Replacements in a minibinder against cystathionine beta-lyase

The binder covered a surface of bacterial cystathionine beta-lyase made up of a strand near the start of the target chain, its neighbouring loops and a nearby helix. All structures and changes in binding described here were computed, not measured.

Target sequence: MEESIRQTTRLIFSESPTNPYNRVLDLEKVAAIGRRHRVKTIIDSTFATPINQRPIEFGVDLVIHSATKYLGGHNDLLAGVVCGSRDLISGIRDLQGITGAVVDPFAAYLLIRGLKTLALRVERQNANATRIAEFLARHPKVERVHYPGLPTHPEHEVAKRQMKGFGGVVSFEVRGDLATASRVVDACKIPRIAPSLGGVESLIEQPALMSFYELTTEERLQIGIRDNLIRYSVGIEDADDLIADLAQALDQA

Starting design, 63 residues: DSFRYWVFDVEENDDGSLKVTATLYSDDGSVDSYDDSDDDEQVLLAIALALAIFLMEHRGLFF

Folding the sequences together gives this model.
């Protein structure tokens, strides 16, 4: 990251946790790089939500969220949110006024309504996702689990230090091929199959077939998307029911 | 499975116009060769933010 900065550089933009593998940036290091080089830093924090992490607290200049996901929480709006200092936000608002870009008033209403329950929904989703990740990590048909709350996660120590909860997204690799992953996904009865995430209903997808469908096999492998990968957006359902459903679905693998 | 990040450079051309260069890197500093369609919308937003930051710091335009 630091080696890519030039005298003309004004902005660095990244995401944490990442889609679909839940990689976690050390936000203190990112902010320190920005300060050393007088470069503004932006983090897409959609997977974490403001409940689990506030990148501003680590010295990041701007935070963005897809409000469509956790902030809205009900699969019923399209919006983005930018958070930062008053001066930076004032400059963004002035540019927005010139271009005429505004959010739909009804989407804004739904967002305000969704935010009233954000903490309750995310706390439940954190708890459910932790239990599901632990179950999957012990399952003989699961090759690997990608969840920041697991000690085996490559950035687990960063996540423990910088996050209050580890989020509602659990990605995992089944032992097998694309067809094996499809049998598991198709056998699930509680989650719907969809490329979205962050709602109160559990959603499940195969990134190779949905989110990354437009890429060639070579392009997917270049960014490390394996055919046996499943992404589970954990909702607020009963954790025992979610685990029992996954258990019976994994029997179909 | 590597981290990906965008670096935005802003330069002034000889005629006073602004050039924004958006470069996608992997965590080893190599340039990534492709993108998905959802990133295009986020990249356009980040281009606008880089221009706004430059204008706030170096010119009185719009501020």
């Amino acid at each position: 990251m630091e080696e890519s900065i030039r005298q003309t550089t004004r902005l660095i933009f990244s995401e944490s946790p990442t889609n679909p593998y839940n990689r976690v940036l050390d936000l203190e290091k990112v902010a320190a790089i920005g300060r050393r080089h007088r470069v503004k830093t932006i983090i897409d924090s959609t997977f974490a939500t403001p409940i689990n992490q506030r990148p501003i607290e680590f010295g990041v200049d701007l935070v963005i969220h897809s409000a469509t996901k956790y902030l809205g929480g009900h699969n019923d709006l399209l919006a983005g949110v930018v958070c930062g200092s008053r001066d930076l936000i004032s400059g963004i608002r002035d540019l927005q006024g010139i271009t005429g870009a505004v959010v739909d008033p009804f989407a804004a209403y739904l967002l305000i309504r969704g935010l009233k329950t954000l903490a309750l929904r995310v706390e439940r989703q954190n708890a459910n996702a932790t239990r599901i990740a632990e179950f999957l990590a012990r399952h003989p048909k699961v090759e690997r689990v990608h969840y920041p709350g697991l000690p085996t996660h490559p950035e687990h120590e960063v996540a423990k230090r910088q996050m209050k909860g580890f989020g509602g997204v659990v990605s995992f690799e089944v032992r097998g091929d694309l067809a094996t992953a499809s049998r598991v996904v198709d056998a699930c009865k509680i989650p719907r199959i969809a490329p979205s995430l962050g709602g109160v209903e559990s959603l499940i997808e195969q990134p190779a077939l949905m989110s990354f469908y437009e890429l060639t096999t070579e392009e997917r492998l270049q960014i490390g998307i394996r055919d046996n990968l499943i992404r589970y957006s954990v909702g607020i359902e009963d954790a025992d029911d979610l685990i029992a459903d996954l258990a019976q679905a994994l029997d179909q693998a | 499975d590597s981290f990906r990040y965008w670096v935005f450079d802003v330069e002034e051309n000889d005629d006073g116009s602004l050039k924004v260069t958006a470069t996608l890197y992997s965590d080893d500093g190599s340039v990534d060769s492709y993108d998905d369609s959802d990133d295009d919308e986020q990249v356009l937003l980040a281009i606008a933010l880089a221009l706004a930051i430059f204008l706030m710091e170096h010119r009185g335009l719009f501020f």

In the starting model, the binder's first strand paired with target residues Thr8 to Ser14, while its helix lay over the target's Leu11, Phe13, Leu88 and Ile92. Each candidate was made from the running best, initially this design.

1. Phenylalanine 3 to lysine with leucine 49 to aspartate likely made a poorer binder than the running best. Phe3 had rested on the target's Thr18, Arg23, Val24, Leu25 and Glu155, and Leu49 on its Ile92. The candidate could not be placed reliably. Charges at two hydrophobic contacts were a plausible cause, though their effects could not be separated.

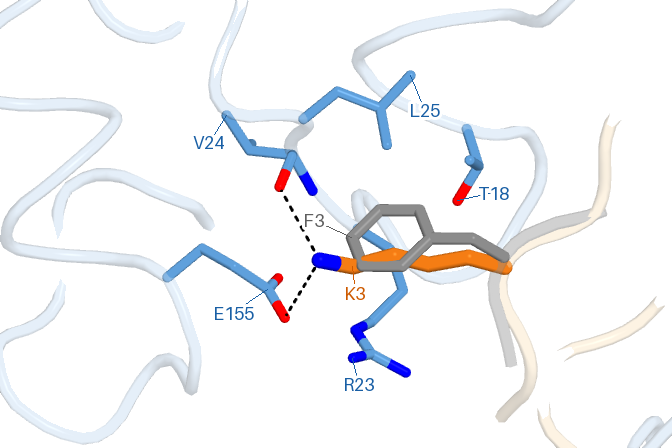
Phenylalanine 3 to lysine near target Arg23, Val24 and Leu25, with the old side chain gray, the new one orange and target residues blue. Dashes in these pictures mark polar contacts in a single prediction; the discussion ignores those that don't recur across predictions.

2. Carrying aspartate 35 to tyrosine, the binder was essentially unchanged in predicted binding. Asp35 sat in a loop without lasting target contact. The candidate's placement was uncertain, so the ring's contacts were unknown, and the starting design was retained.

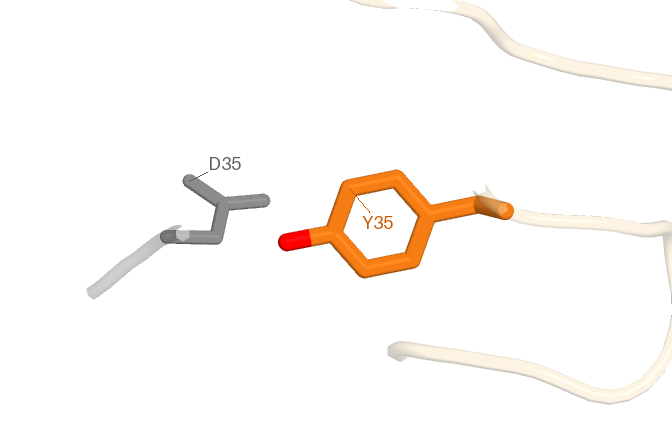
Aspartate 35 to tyrosine, laid onto the earlier pose, with no target residue close enough to draw.

3. For serine 33 to valine with glutamine 42 to asparagine, the model indicated unaltered binding. Position 33, in the third strand, held no target contact in either form. In the helix, the shorter Asn42 only grazed the target's Phe13, against which Gln42 had packed. Neither replacement was kept.

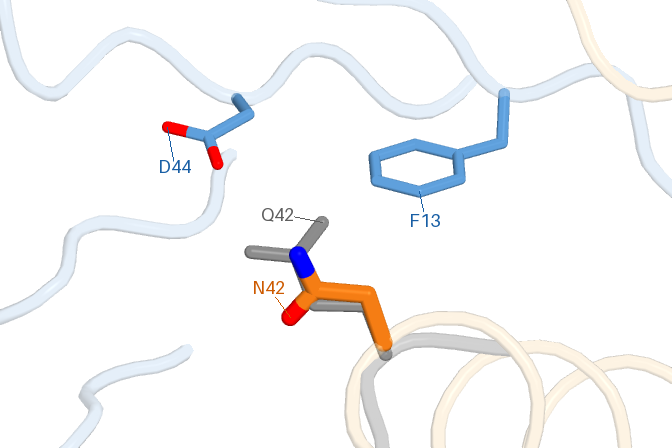
Glutamine 42 to asparagine beside target Phe13 and Asp44.

4. Tyrosine 5 to tryptophan with aspartate 36 to lysine left a binder expected to be stronger. Trp5, in the first strand, gave up a hydrogen bond to the target's Met1 backbone, but still packed on Met1, bonded to Ser4 and now reached Ile12. Loop residue Asp36 had brushed target Phe212, whereas Lys36 made no steady contact. The broader ring may have covered more hydrophobic surface, but it was not tested alone. Both were carried forward.

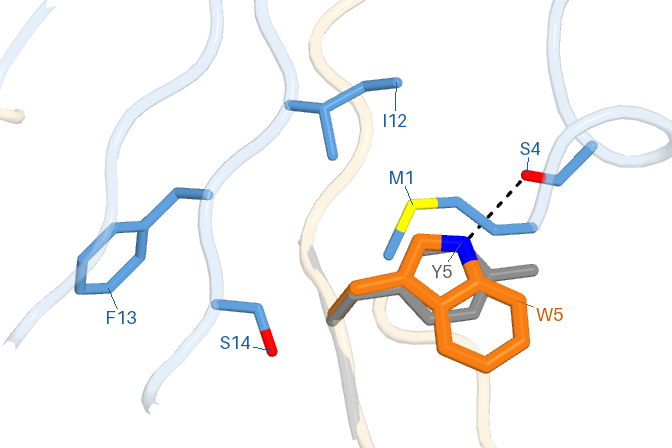
Tyrosine 5 to tryptophan among target Met1, Ser4 and Ile12.

5. Checked in silico, glutamate 11 to aspartate with leucine 51 to phenylalanine looked like a wash. The shorter acid at strand position 11 still lay against the target's Thr8, and helix position 51 stayed clear of the target. The pose shifted, bringing binder Arg4 onto target Ile223, but the running best stood.

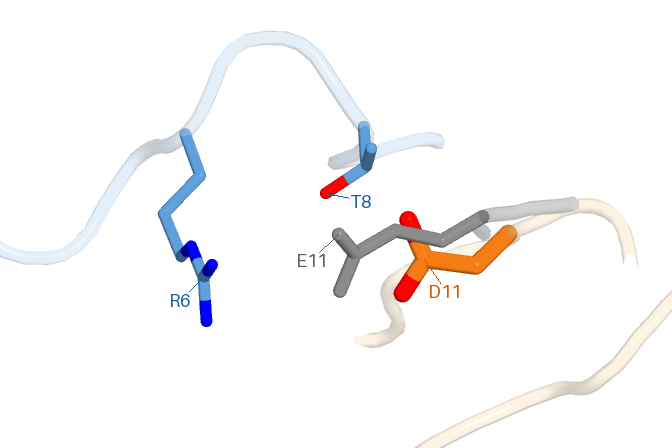
Glutamate 11 to aspartate near target Arg6 and Thr8.

6. Set against the running best, serine 30 to arginine was predicted to be better. Ser30, in the third strand, had no stable contact, while Arg30 hydrogen-bonded to the backbone of the target's Gln222. The long side chain apparently bridged a gap that serine could not span, and it was adopted.

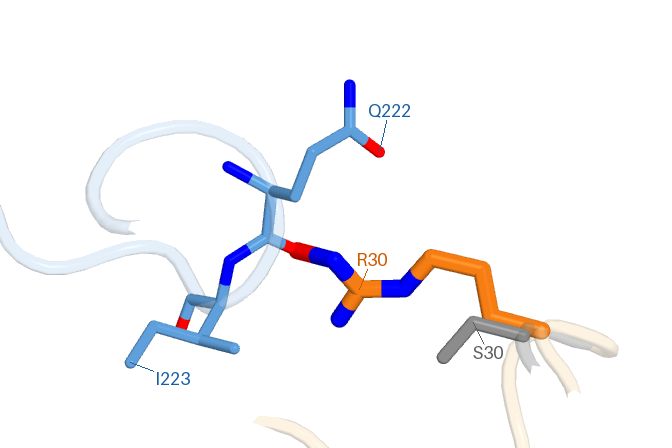
Serine 30 to arginine beside target Gln222 and Ile223.

7. Phenylalanine 3 to tyrosine likely gave a poorer binder than the running best. Tyr3, in the opening loop, kept the target's Arg23 and Leu25 but lost Val24 and Glu155. A polar hydroxyl on an already large ring may have fitted this site badly. Phe3 stayed.

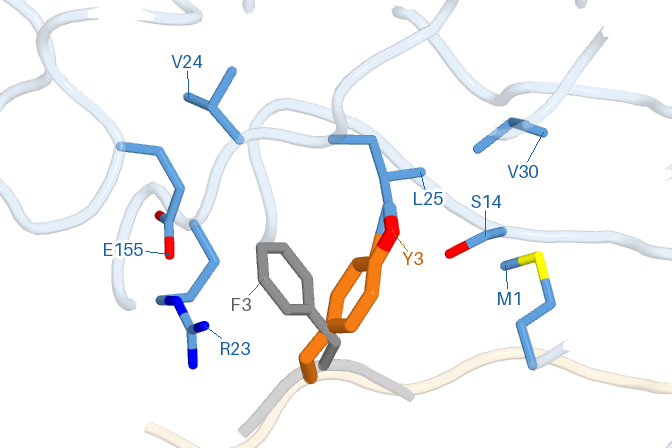
Phenylalanine 3 to tyrosine near target Arg23, Val24, Leu25 and Glu155.

8. With aspartate 32 to glutamate and leucine 51 to lysine, the binder improved in modelled binding. Neither strand position 32 nor helix position 51 engaged the target steadily before or after, so contacts did not explain the gain. Both entered the running best.

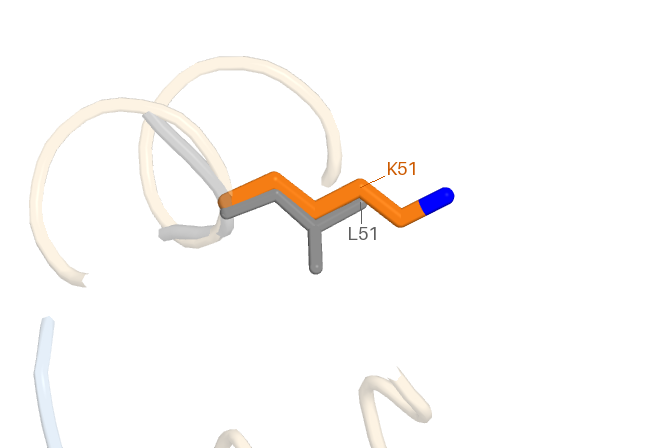
Leucine 51 to lysine, with no target residue close enough to draw.

9. The model's output for alanine 46 to methionine with phenylalanine 63 to isoleucine was improved binding. Ala46, in the helix, had scarcely reached the target's Leu11 and Phe13, whereas Met46 packed on both and on Ile42. At the binder's tail, Ile63 lost the contact Phe63 had made with target Asp94. Flexible, nonpolar methionine plausibly filled a hydrophobic hollow, although the credit could not be divided. Both were kept.

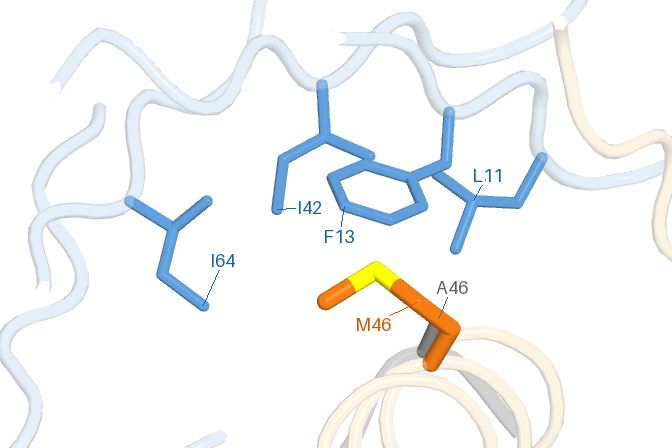
Alanine 46 to methionine among target Leu11, Phe13 and Ile42.

10. Valine 10 to histidine left a binder predicted to be far weaker. Like valine, His10 paired with the target's Thr8 backbone and packed on Arg10. However, the pose shifted, and three contacts from binder to target disappeared: Arg30 to Gln222, Gln42 to Asp44 and Met46 to Leu11. A bulkier, polar ring in place of strand-favoring valine may have unseated the binder. The candidate was dropped.

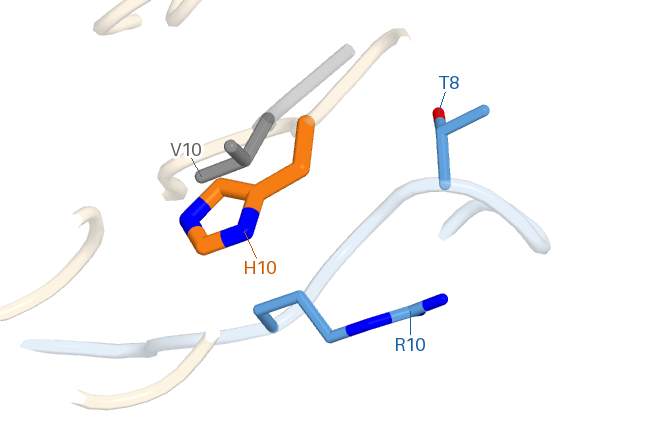
Valine 10 to histidine beside target Thr8 and Arg10.

11. Evaluated computationally, leucine 49 to isoleucine looked like an upgrade. Leu49 had packed on the target's Ile92, and Ile49 added Leu11. Nearby helix contacts rearranged, with binder Ala52 trading target Leu95 for Ile92 and Gln96, and binder Met56 picking up Leu95. Branching closer to the backbone seemed to suit this hydrophobic site, and Ile49 was retained.

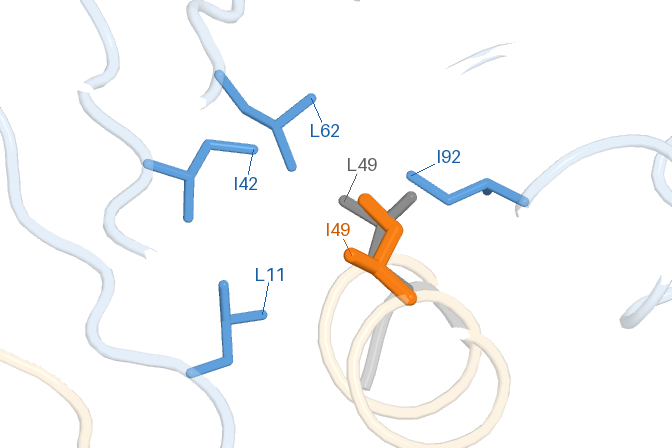
Leucine 49 to isoleucine among target Leu11, Ile42, Leu62 and Ile92.

12. Compared with the running best, arginine 30 to glycine with isoleucine 49 to leucine was computed to be much worse. Gly30 lost the hydrogen bond to the target's Gln222, and Leu49 kept target Ile92 but let go of Leu11. Each replacement removed a residue that had helped on its own, so both probably contributed. Neither was kept.

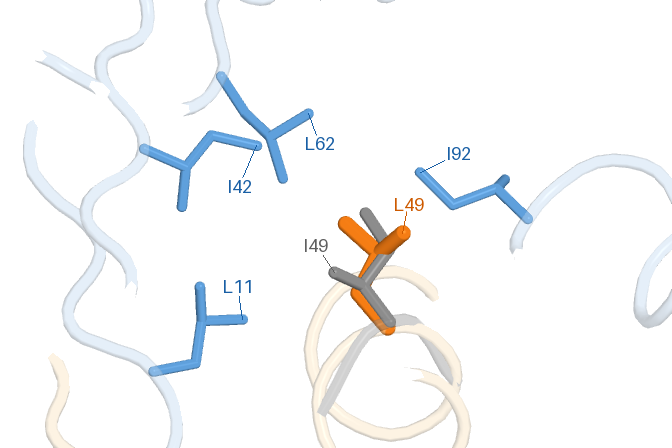
Isoleucine 49 to leucine among target Leu11, Ile42, Leu62 and Ile92.

13. Alanine 48 to tyrosine with lysine 51 to leucine was likely on par with the running best. By then, helix residues Ala48 and Lys51 both touched the target's Gln96. Tyr48 lay on target Leu95 and Thr99 instead, while Leu51 made no lasting contact. Gains and losses may have cancelled, and the candidate was set aside.

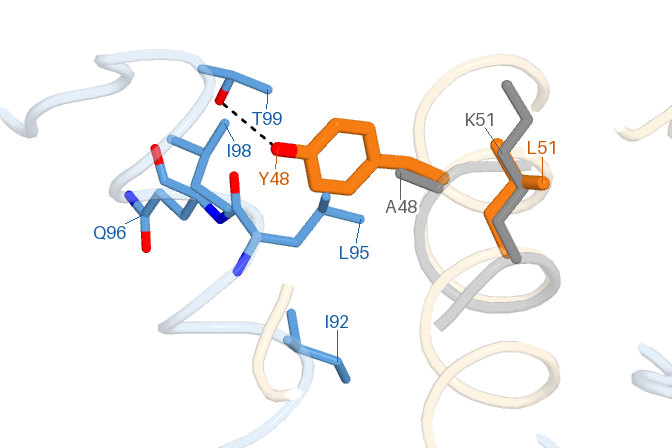
Alanine 48 to tyrosine and lysine 51 to leucine near target Leu95, Gln96 and Thr99.

14. Bearing glutamate 11 to lysine and lysine 51 to tyrosine, the binder was impaired in predicted binding. Lys11 lost the target's Thr8, and Tyr51 lost its Gln96. Reversing a charge near target Arg6 and Arg10 may have been unfavorable, but neither replacement was isolated. The running best stood.

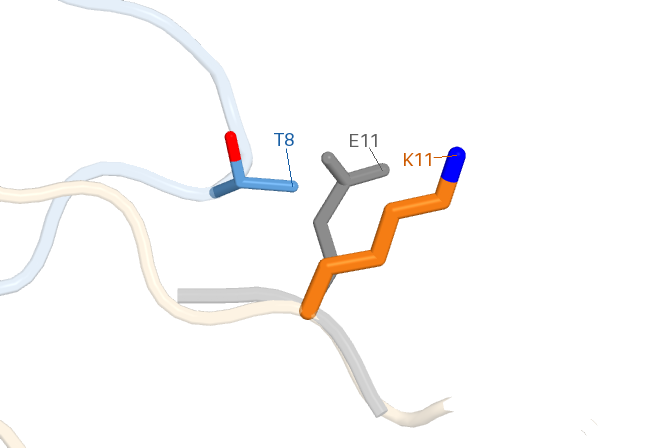
Glutamate 11 to lysine beside target Thr8.

15. For phenylalanine 3 to leucine with alanine 48 to aspartate, the model returned improved binding. Leu3 held the target's Arg23 and Leu25 but not Val24 or Glu155, and Asp48 lost target Gln96. Elsewhere, binder Asp27 formed a salt bridge with target Arg23, and binder Arg30 packed on target Ile223. Tyr3 had shed the same contacts as Leu3, so that loss alone hardly explained candidate 7. Leucine's smaller, nonpolar shape may have fitted better, though Asp48 could also have contributed. Both were kept.

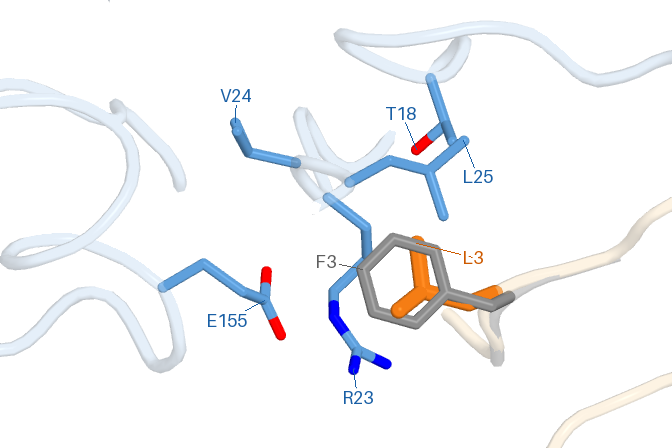
Phenylalanine 3 to leucine near target Arg23, Val24 and Leu25.

Candidate 15 was the best overall, with a confidently modelled interface and predicted binding far better than at the start. It carried Leu3, Trp5, Arg30, Glu32, Lys36, Met46, Asp48, Ile49, Lys51 and Ile63.

Final design: DSLRWWVFDVEENDDGSLKVTATLYSDDGRVESYDKSDDDEQVLLMIDIAKAIFLMEHRGLFI

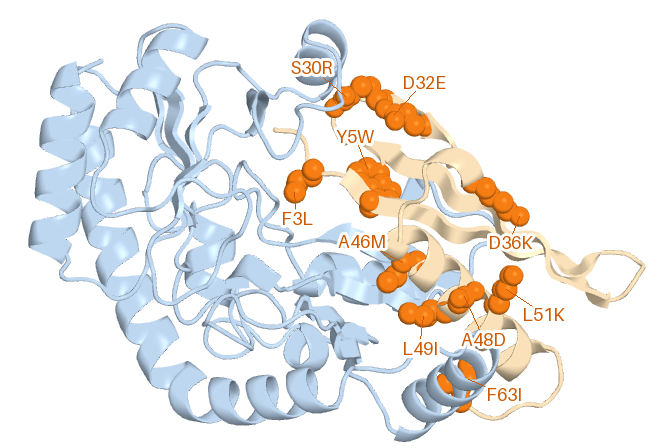
The final complex, target pale blue and binder pale orange, with side chains that differ from the start as orange spheres.

For this target, the predictions favored a paired strand backed by a hydrophobic helix face. Binder Trp6, Phe8 and Val10 supplied backbone hydrogen bonds to target Phe13, Leu11, Arg10 and Thr8. Along the strand, the preferred designs had a large aromatic at position 5, compact valine at 10 and an acid at 11. On the helix, they had methionine at 46 and isoleucine at 49, covering the target's Leu11, Phe13, Ile42 and Ile92. A nonpolar residue at binder position 3 suited target Arg23 and Leu25. Polar links lay around the edges: binder Arg30 reached the target's Gln222 backbone, while binder Asp27 and Glu57 formed salt bridges with target Arg23 and Arg10.

The clearest support came from the single replacements that introduced Arg30 and Ile49. The predictions argued against histidine at 10, tyrosine at 3, and giving up Arg30 and Ile49 together. Less certainly, since these came in pairs, they disfavored charges at 3 and 49, and lysine at 11 with tyrosine at 51.